Designing a minibinder against a PCRF domain-containing protein

How can a small protein cover a helical surface where greasy side chains lie among charged and polar ones? This site on a PCRF domain-containing protein from Chloroflexota mixes tryptophan, tyrosine, valine and methionine with glutamate, aspartate and arginine. Burying nonpolar groups is generally favorable, while taking water away from an unpaired charge is costly.

Target sequence: MDALKQEVRQAWEERVIEAQTKIWETIEPELARWQYEQMNAQRLLSKAQDQAGRETWQTQVDVYQMLVIEAENDLEKEQEELALCEAMIAEIDADLAASD

Starting binder, 80 residues: DDEAVRLAGEFIEEQGQRAYERYQADPRITDRELRRMLFKVLPEAWMIVYERGGSAEQLNRVDRIFMRVYRRIMERAAGR

Co-folded model of the target and the binder:
């Protein structure tokens, strides 16, 4: 009963760790990289002297923009997962406290 | 004739094939995720050209190679 609730709680905590790890080790570093590279591409676009340069740097701005948007979506998804996990843990903790 | 573009193109082909093989082996990888995996290859291919003194013309050629590979892979993923 309480031991089973603690096992379920541990499973939710492991999901918290997985989401946090994905955010810290993958999503945030990629987002920062893509934002930085997009800024560099925008700077190069602003300095372009001919049509070939403008097309090249515009393509890079567009690709980095897509990668930023997808990384932002990934971040939002994992943040929603964290909120769900924390809500489930809080419910289990409330149940355990009521039984005490 | 252009070694930087050739090397970037080979990299695109190799990484594109590896992404497709992962997609085939793992049913949890969606078409959207395959597309993301492919587009992450492009900045690395650009870096190959940059490291060799890359010009806008070379980068445009790399972009065209990428789009050809990308379309082929996505068509295979769709079962065409």
């Amino acid at each position: 009963m309480d031991a089973l609730k603690q096992e379920v709680r541990q499973a939710w905590e492991e999901r918290v760790i997985e989401a946090q790890t994905k955010i810290w080790e993958t999503i945030e570093p990629e987002l920062a990289r893509w934002q930085y590279e997009q800024m560099n591409a925008q700077r190069l676009l602003s300095k372009a002297q001919d049509q070939a340069g403008r097309e090249t740097w515009q393509t890079q701005v567009d690709v980095y923009q897509m990668l930023v948007i997808e990384a932002e979506n990934d971040l939002e998804k994992e943040q929603e997962e964290l909120a769900l996990c924390e809500a489930m843990i809080a419910e289990i903790d409330a149940d355990l406290a009521a039984s005490d | 004739d252009d070694e930087a573009v050739r090397l970037a193109g080979e990299f695109i082909e190799e990484q594109g094939q590896r992404a497709y093989e992962r997609y085939q082996a793992d049913p949890r990888i969606t078409d959207r995720e395959l597309r993301r995996m492919l587009f992450k290859v492009l900045p690395e291919a650009w870096m190959i050209v940059y490291e060799r003194g890359g010009s806008a013309e070379q980068l445009n050629r790399v972009d065209r190679i990428f789009m050809r590979v990308y379309r082929r892979i996505m068509e295979r993923a769709a079962g065409r």

All structures and changes in binding here come from computation, not measurement. Each trial edits the template, meaning the best binder so far.

At the start, the binder's second helix forms salt bridges from Arg32, Arg36, Lys40 and Glu44, and lays Phe39, Pro43, Trp46 and Tyr50 against the target. Its third helix adds Ala56, Leu59 and Asn60.

1. Compared with the template, does the Ala56 to Arg version have improved predicted binding? Result: No, it declines sharply. In the third helix, alanine rests against target Thr56 and hydrogen-bonds to it through the backbone. With arginine, the binder has no reliable placement, perhaps because a long, charged side chain cannot fit so close to the target.

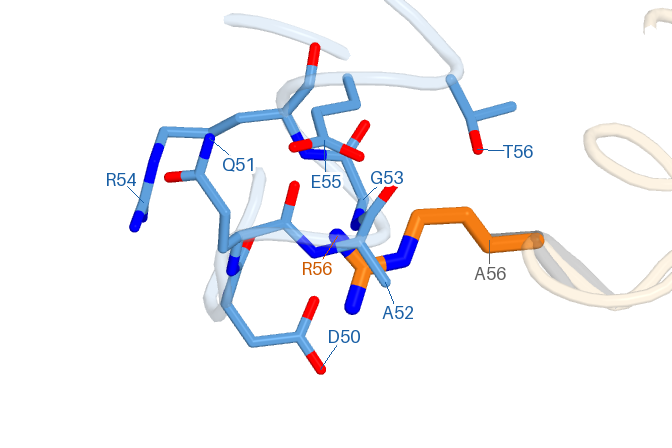
Ala56 to Arg, overlaid on the template's pose, with the old side chain gray, the new one orange and target residues, including Ala52, Gly53 and Thr56, blue. In every panel, a dashed line is a polar contact in that particular model; the text counts only contacts that most of the models share.

2. Does the Arg35 to His variant show enhanced predicted affinity over the template? Result: No, greatly diminished. This second-helix arginine has no lasting contact with the target, yet histidine leaves the binding arrangement uncertain. The contacts do not explain the loss.

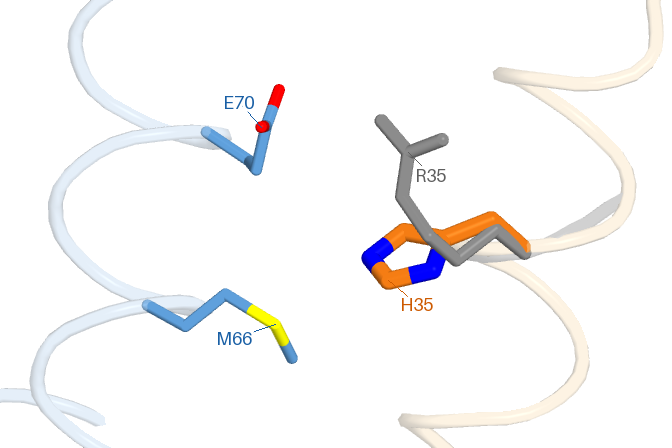
Arg35 to His, overlaid on the template's pose, with target Met66 and Glu70.

3. Does Leu59 to Val represent an improvement in modelled binding? Result: No, a large regression. Leucine reaches from the third helix to target Thr56 and Trp57, whereas the valine variant cannot be placed with confidence. Valine is also nonpolar, so its shorter reach or poorer fit in a helix may be responsible.

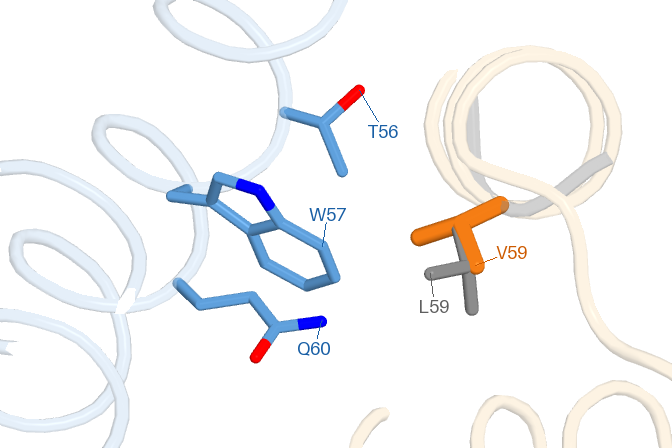
Leu59 to Val, with target Thr56, Trp57 and Gln60.

4. For Tyr50 to Leu, in which direction, if any, does predicted binding move? Result: Steeply downward. This second-helix tyrosine lies against target Trp57 and hydrogen-bonds to target Gln60. Leucine has neither ring nor hydroxyl, and no convincing complex forms in the model. Either missing feature could matter.

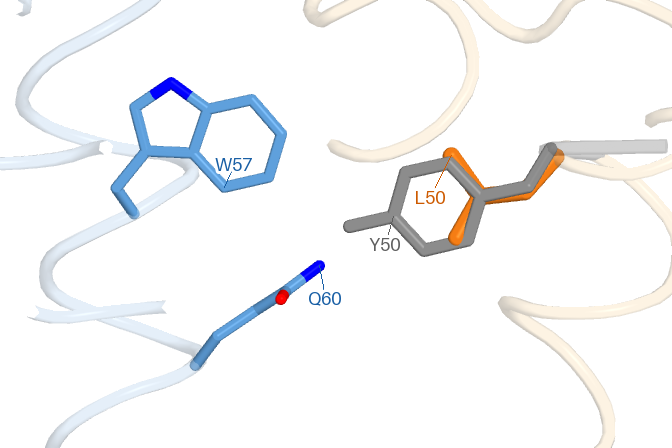
Tyr50 to Leu, with target Trp57 and Gln60.

5. Is Asp63 to Met a predicted improvement over the template? Result: No, it is a long step backward. The third-helix aspartate only grazes target Thr59, but with methionine the binder has no dependable position. So faint a contact does not account for the outcome.

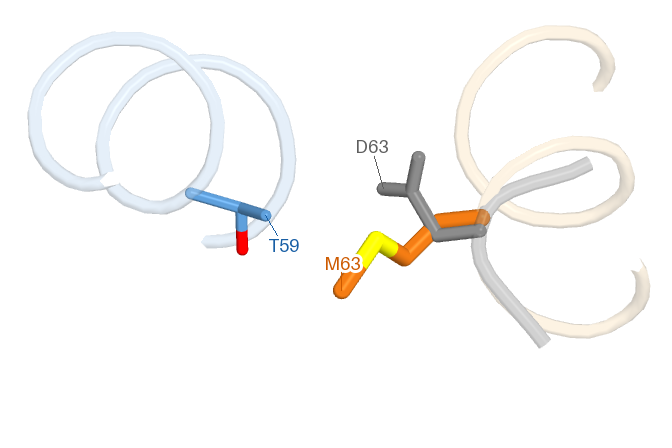
Asp63 to Met, with target Thr59.

6. Is Pro43 to Phe expected to help binding, hurt it or be neutral? Result: It hurts badly. Proline, in the second helix, nestles against target Trp34 and Tyr64. Phenylalanine yields no trustworthy arrangement, suggesting that there is too little room for another ring beside these aromatics.

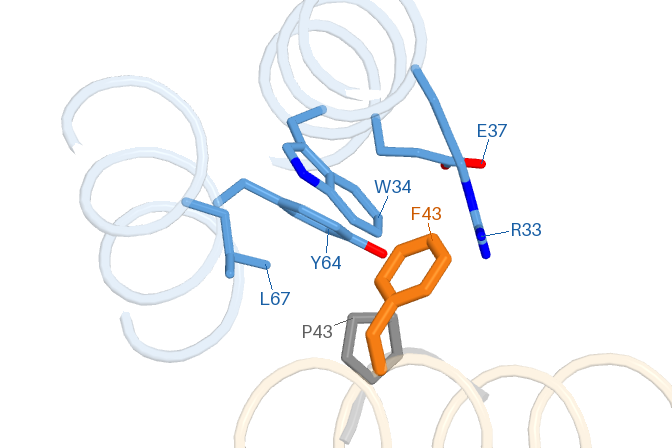
Pro43 to Phe, overlaid on the template's pose, with target Trp34, Tyr64 and Leu67.

7. Compared with the template, does the Pro43 to Gly version have improved computed binding? Result: No, it declines severely. Glycine removes the carbons that meet target Trp34 and Tyr64, and the binder's placement becomes doubtful. An unfilled space and a more flexible backbone are plausible causes.

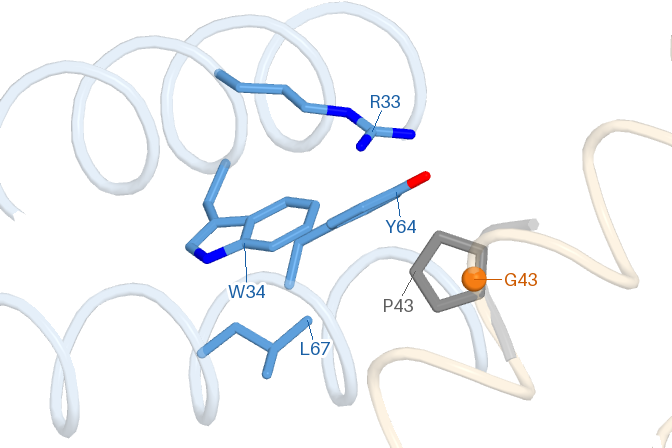
Pro43 to Gly, overlaid on the template's pose, with target Trp34, Tyr64 and Leu67.

8. Does the Phe39 to Tyr variant show enhanced predicted affinity? Result: Yes, enhanced. Phenylalanine in the second helix contacts target Met66; tyrosine keeps that contact and also meets target Val63. No hydrogen bond to the target appears for the hydroxyl, so the gain may come from a better-seated ring. Tyr39 joins the template.

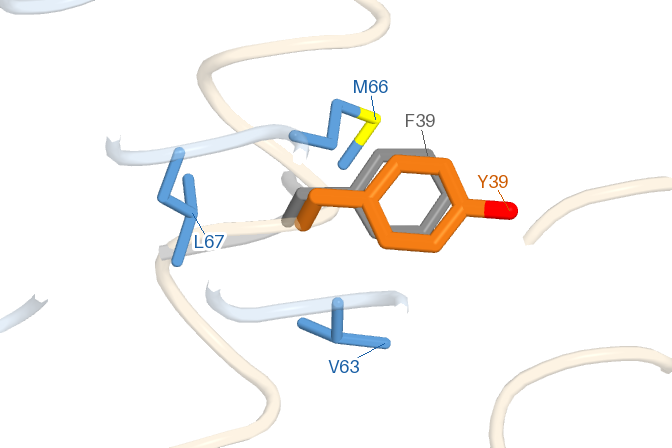
Phe39 to Tyr, with target Val63, Met66 and Leu67.

9. Does Pro43 to Val represent an improvement in modelled binding? Result: Yes, an improvement. Valine retains proline's contact with target Tyr64 but gives up target Trp34, which binder Lys40 now covers. Binder Arg32 also settles against target Glu70. Valine probably fills a space that glycine leaves empty and phenylalanine overcrowds, while restoring the backbone NH that proline lacks. Val43 is carried forward.

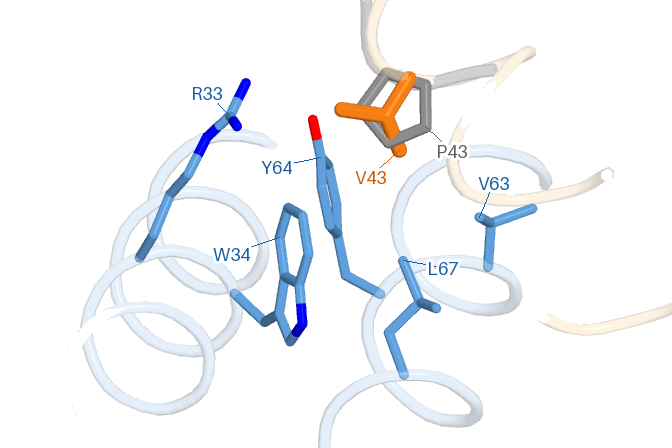
Pro43 to Val, with target Trp34, Val63 and Tyr64.

10. For Ala56 to Val, in which direction, if any, does predicted binding move? Result: Upward; it improves. Alanine's packing and backbone hydrogen bond with target Thr56 give way to valine's contacts with target Ala52, Gly53 and Trp57. A compact nonpolar group, unlike arginine, seems to bury enough surface to outweigh the lost bond. Val56 enters the template.

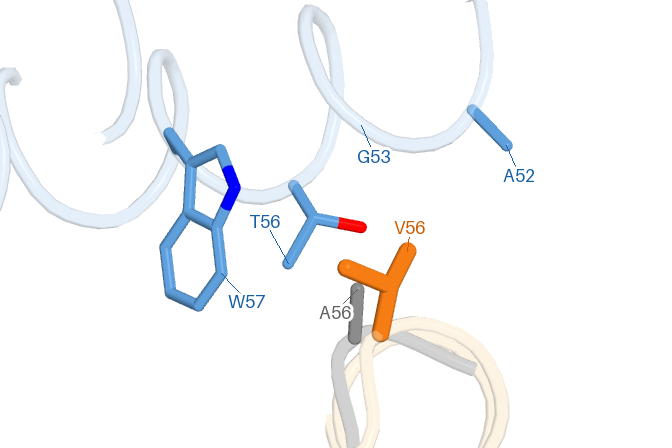
Ala56 to Val, with target Ala52, Gly53, Thr56 and Trp57.

11. Is Met47 to Asp a predicted improvement over the template? Result: No, it is a step backward. Methionine in the second helix brushes target Arg33, Glu37 and Tyr64. Aspartate forms a salt bridge with that arginine, but binder Glu44 loses its own bridge to it, and binder Val56 loses target Gly53. The new ion pair apparently just displaces an existing one.

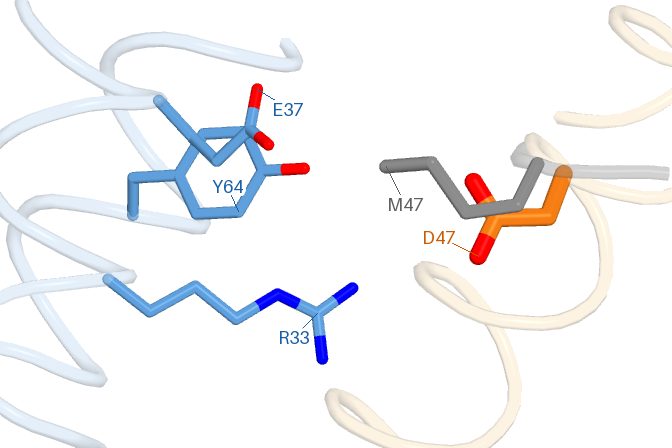
Met47 to Asp, with target Arg33, Glu37 and Tyr64.

12. Is Asp63 to Lys expected to help binding, hurt it or be neutral? Result: It hurts. Where aspartate skims target Thr56 and Thr59, lysine lies against Thr59 and hydrogen-bonds to it. Meanwhile, binder Trp46 gains target Thr59 and loses target Tyr64. That aromatic contact may be worth more than the new interactions.

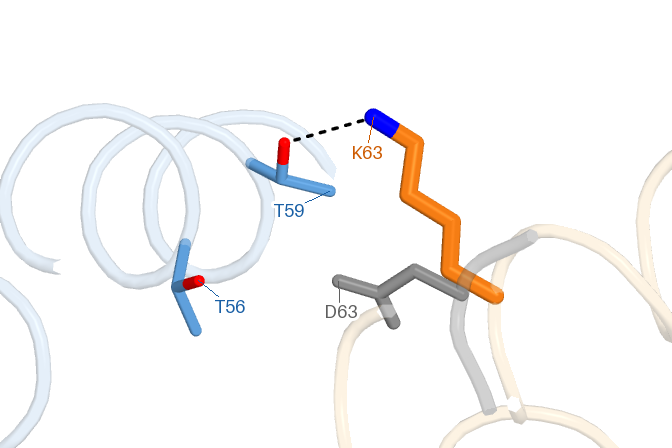
Asp63 to Lys, with target Thr56 and Thr59.

13. Compared with the template, does the Asn60 to Ala version have improved computed binding? Result: No, it is on a par. This third-helix asparagine hydrogen-bonds to target Thr56 in the starting design, but in the current template it makes only glancing contact, as does alanine. There seems little left to lose. The template keeps Asn60.

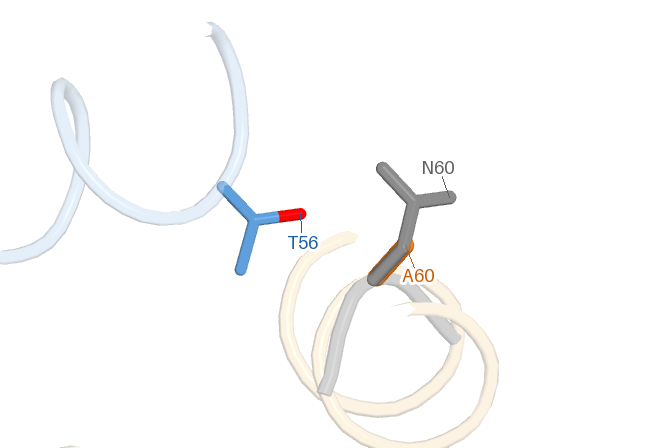
Asn60 to Ala, with target Thr56.

14. Does the Thr30 to Ser variant show enhanced predicted affinity? Result: No, comparable. Neither residue steadily engages the target from this binder loop, and serine preserves the hydroxyl, so the missing methyl group probably matters little. Thr30 stays.

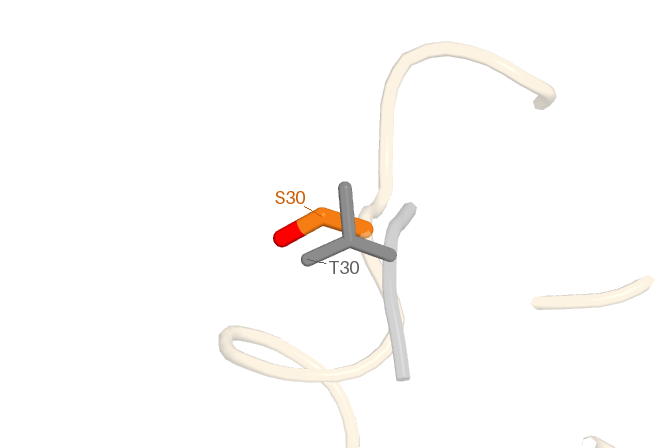
Thr30 to Ser, with no target residue near enough to show.

15. Does Trp46 to Tyr represent an improvement in modelled binding? Result: No, a major regression. From the second helix, tryptophan spans target Gln60, Val63 and Tyr64. The tyrosine variant finds no well-defined position, suggesting that a smaller aromatic face cannot replace the broad indole.

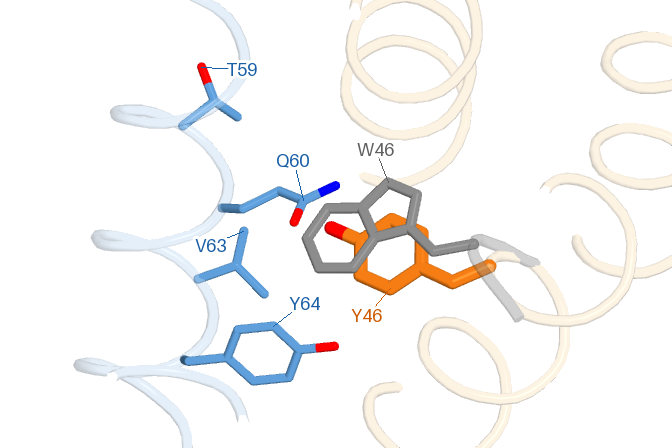
Trp46 to Tyr, with target Thr59, Gln60, Val63 and Tyr64.

16. For Gly16 to Ala, in which direction, if any, does predicted binding move? Result: Neither way to any clear extent. Alanine generally stabilizes helices relative to glycine, but neither makes a persistent target contact from this spot in the first helix. The template retains Gly16.

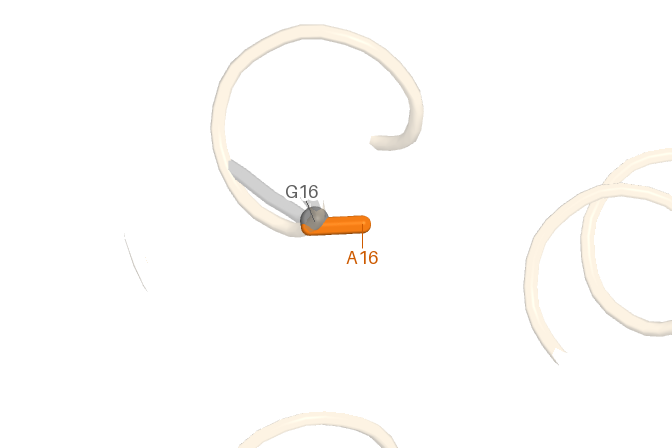
Gly16 to Ala, with no target residue near enough to show.

17. Is Glu44 to Ile a predicted improvement over the template? Result: No, it is a setback. The second-helix glutamate pairs with target Arg33, while uncharged isoleucine finds no steady partner. Binder Val56 picks up target Thr56, apparently too little to repay the lost salt bridge.

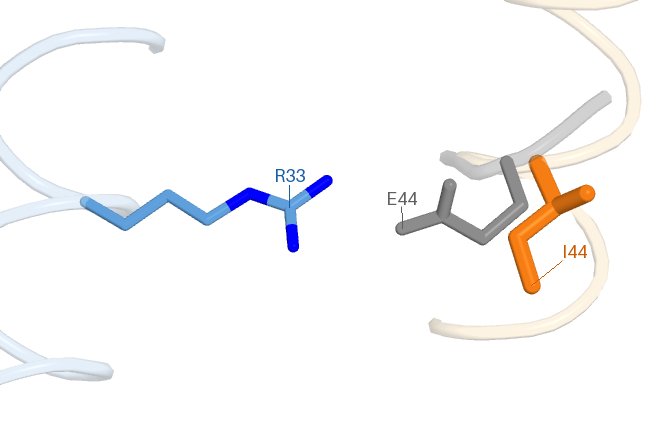
Glu44 to Ile, with target Arg33.

18. Is Leu59 to Ala expected to help binding, hurt it or be neutral? Result: It hurts greatly. Leucine presses against target Thr56 and Trp57; alanine scarcely reaches the former and loses the latter. Together with the valine trial, this suggests that the position needs leucine's length, since alanine suits a helix well.

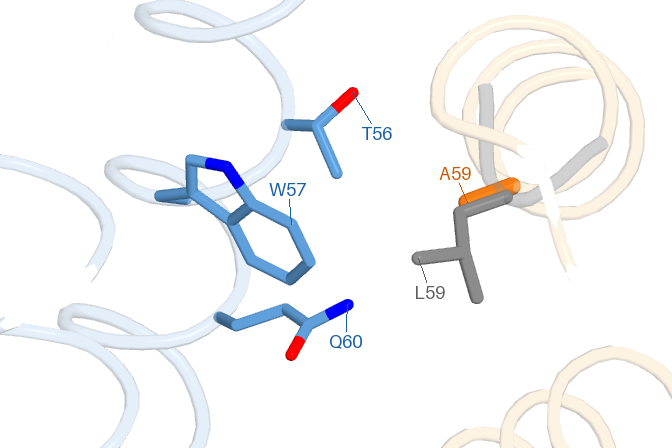
Leu59 to Ala, with target Thr56, Trp57 and Gln60.

19. Compared with the template, does the Val43 to Leu version have improved predicted binding? Result: No, it declines sharply. Valine fits against target Tyr64, but leucine leaves the complex unresolved. As with phenylalanine, crowding is a likely cause, although leucine adds just one carbon.

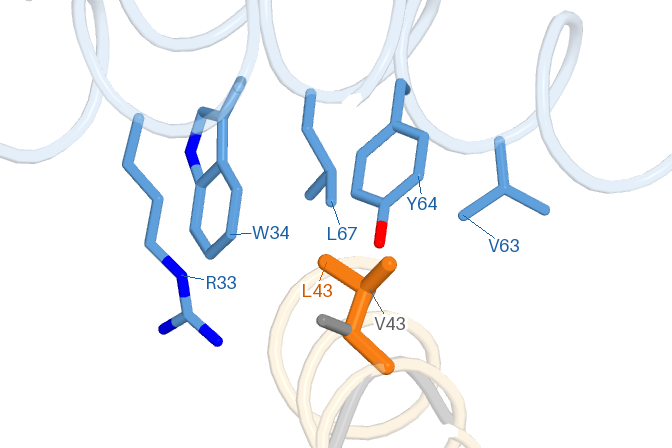
Val43 to Leu, overlaid on the template's pose, with target Trp34, Val63 and Tyr64.

The best design is the template from trial 10, which combines Phe39 to Tyr, Pro43 to Val and Ala56 to Val. It is predicted to bind far better than the starting design, and its interface is modelled with confidence.

Final sequence: DDEAVRLAGEFIEEQGQRAYERYQADPRITDRELRRMLYKVLVEAWMIVYERGGSVEQLNRVDRIFMRVYRRIMERAAGR

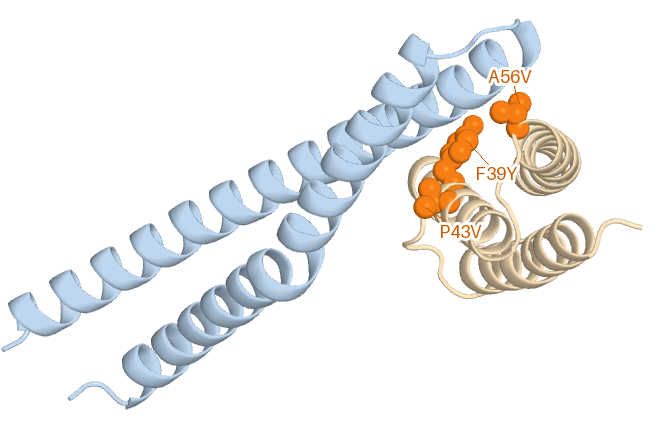
The whole final complex, with the target pale blue, the binder pale orange and side chains that differ from the start as orange spheres.

What does this target want from a binder? The predictions favor closely sized aromatic and aliphatic side chains on the second and third helices. The binder's rings are Tyr39 against target Val63 and Met66, Trp46 across target Gln60, Val63 and Tyr64, and Tyr50 hydrogen-bonded to target Gln60. Compact valines suit binder position 43, beside target Tyr64, and position 56, beside target Ala52, Gly53 and Trp57. Binder Leu59 supplies the reach to target Thr56 and Trp57.

The favored design also matches the target's charges: binder Arg32, Arg36, Lys40 and Glu44 pair with target Glu70, Asp74, Glu30 and Arg33, respectively, though only Glu44 is tested directly.

The predictions argue against shrinking binder Trp46, Tyr50 or Leu59, placing glycine or a side chain larger than valine at 43, putting arginine at 56, and disturbing the Glu44 salt bridge by removal or with a rival acid at 47. They also favor keeping binder Arg35 and Asp63, where the replacements tried do harm even though the original residues make little contact with the target.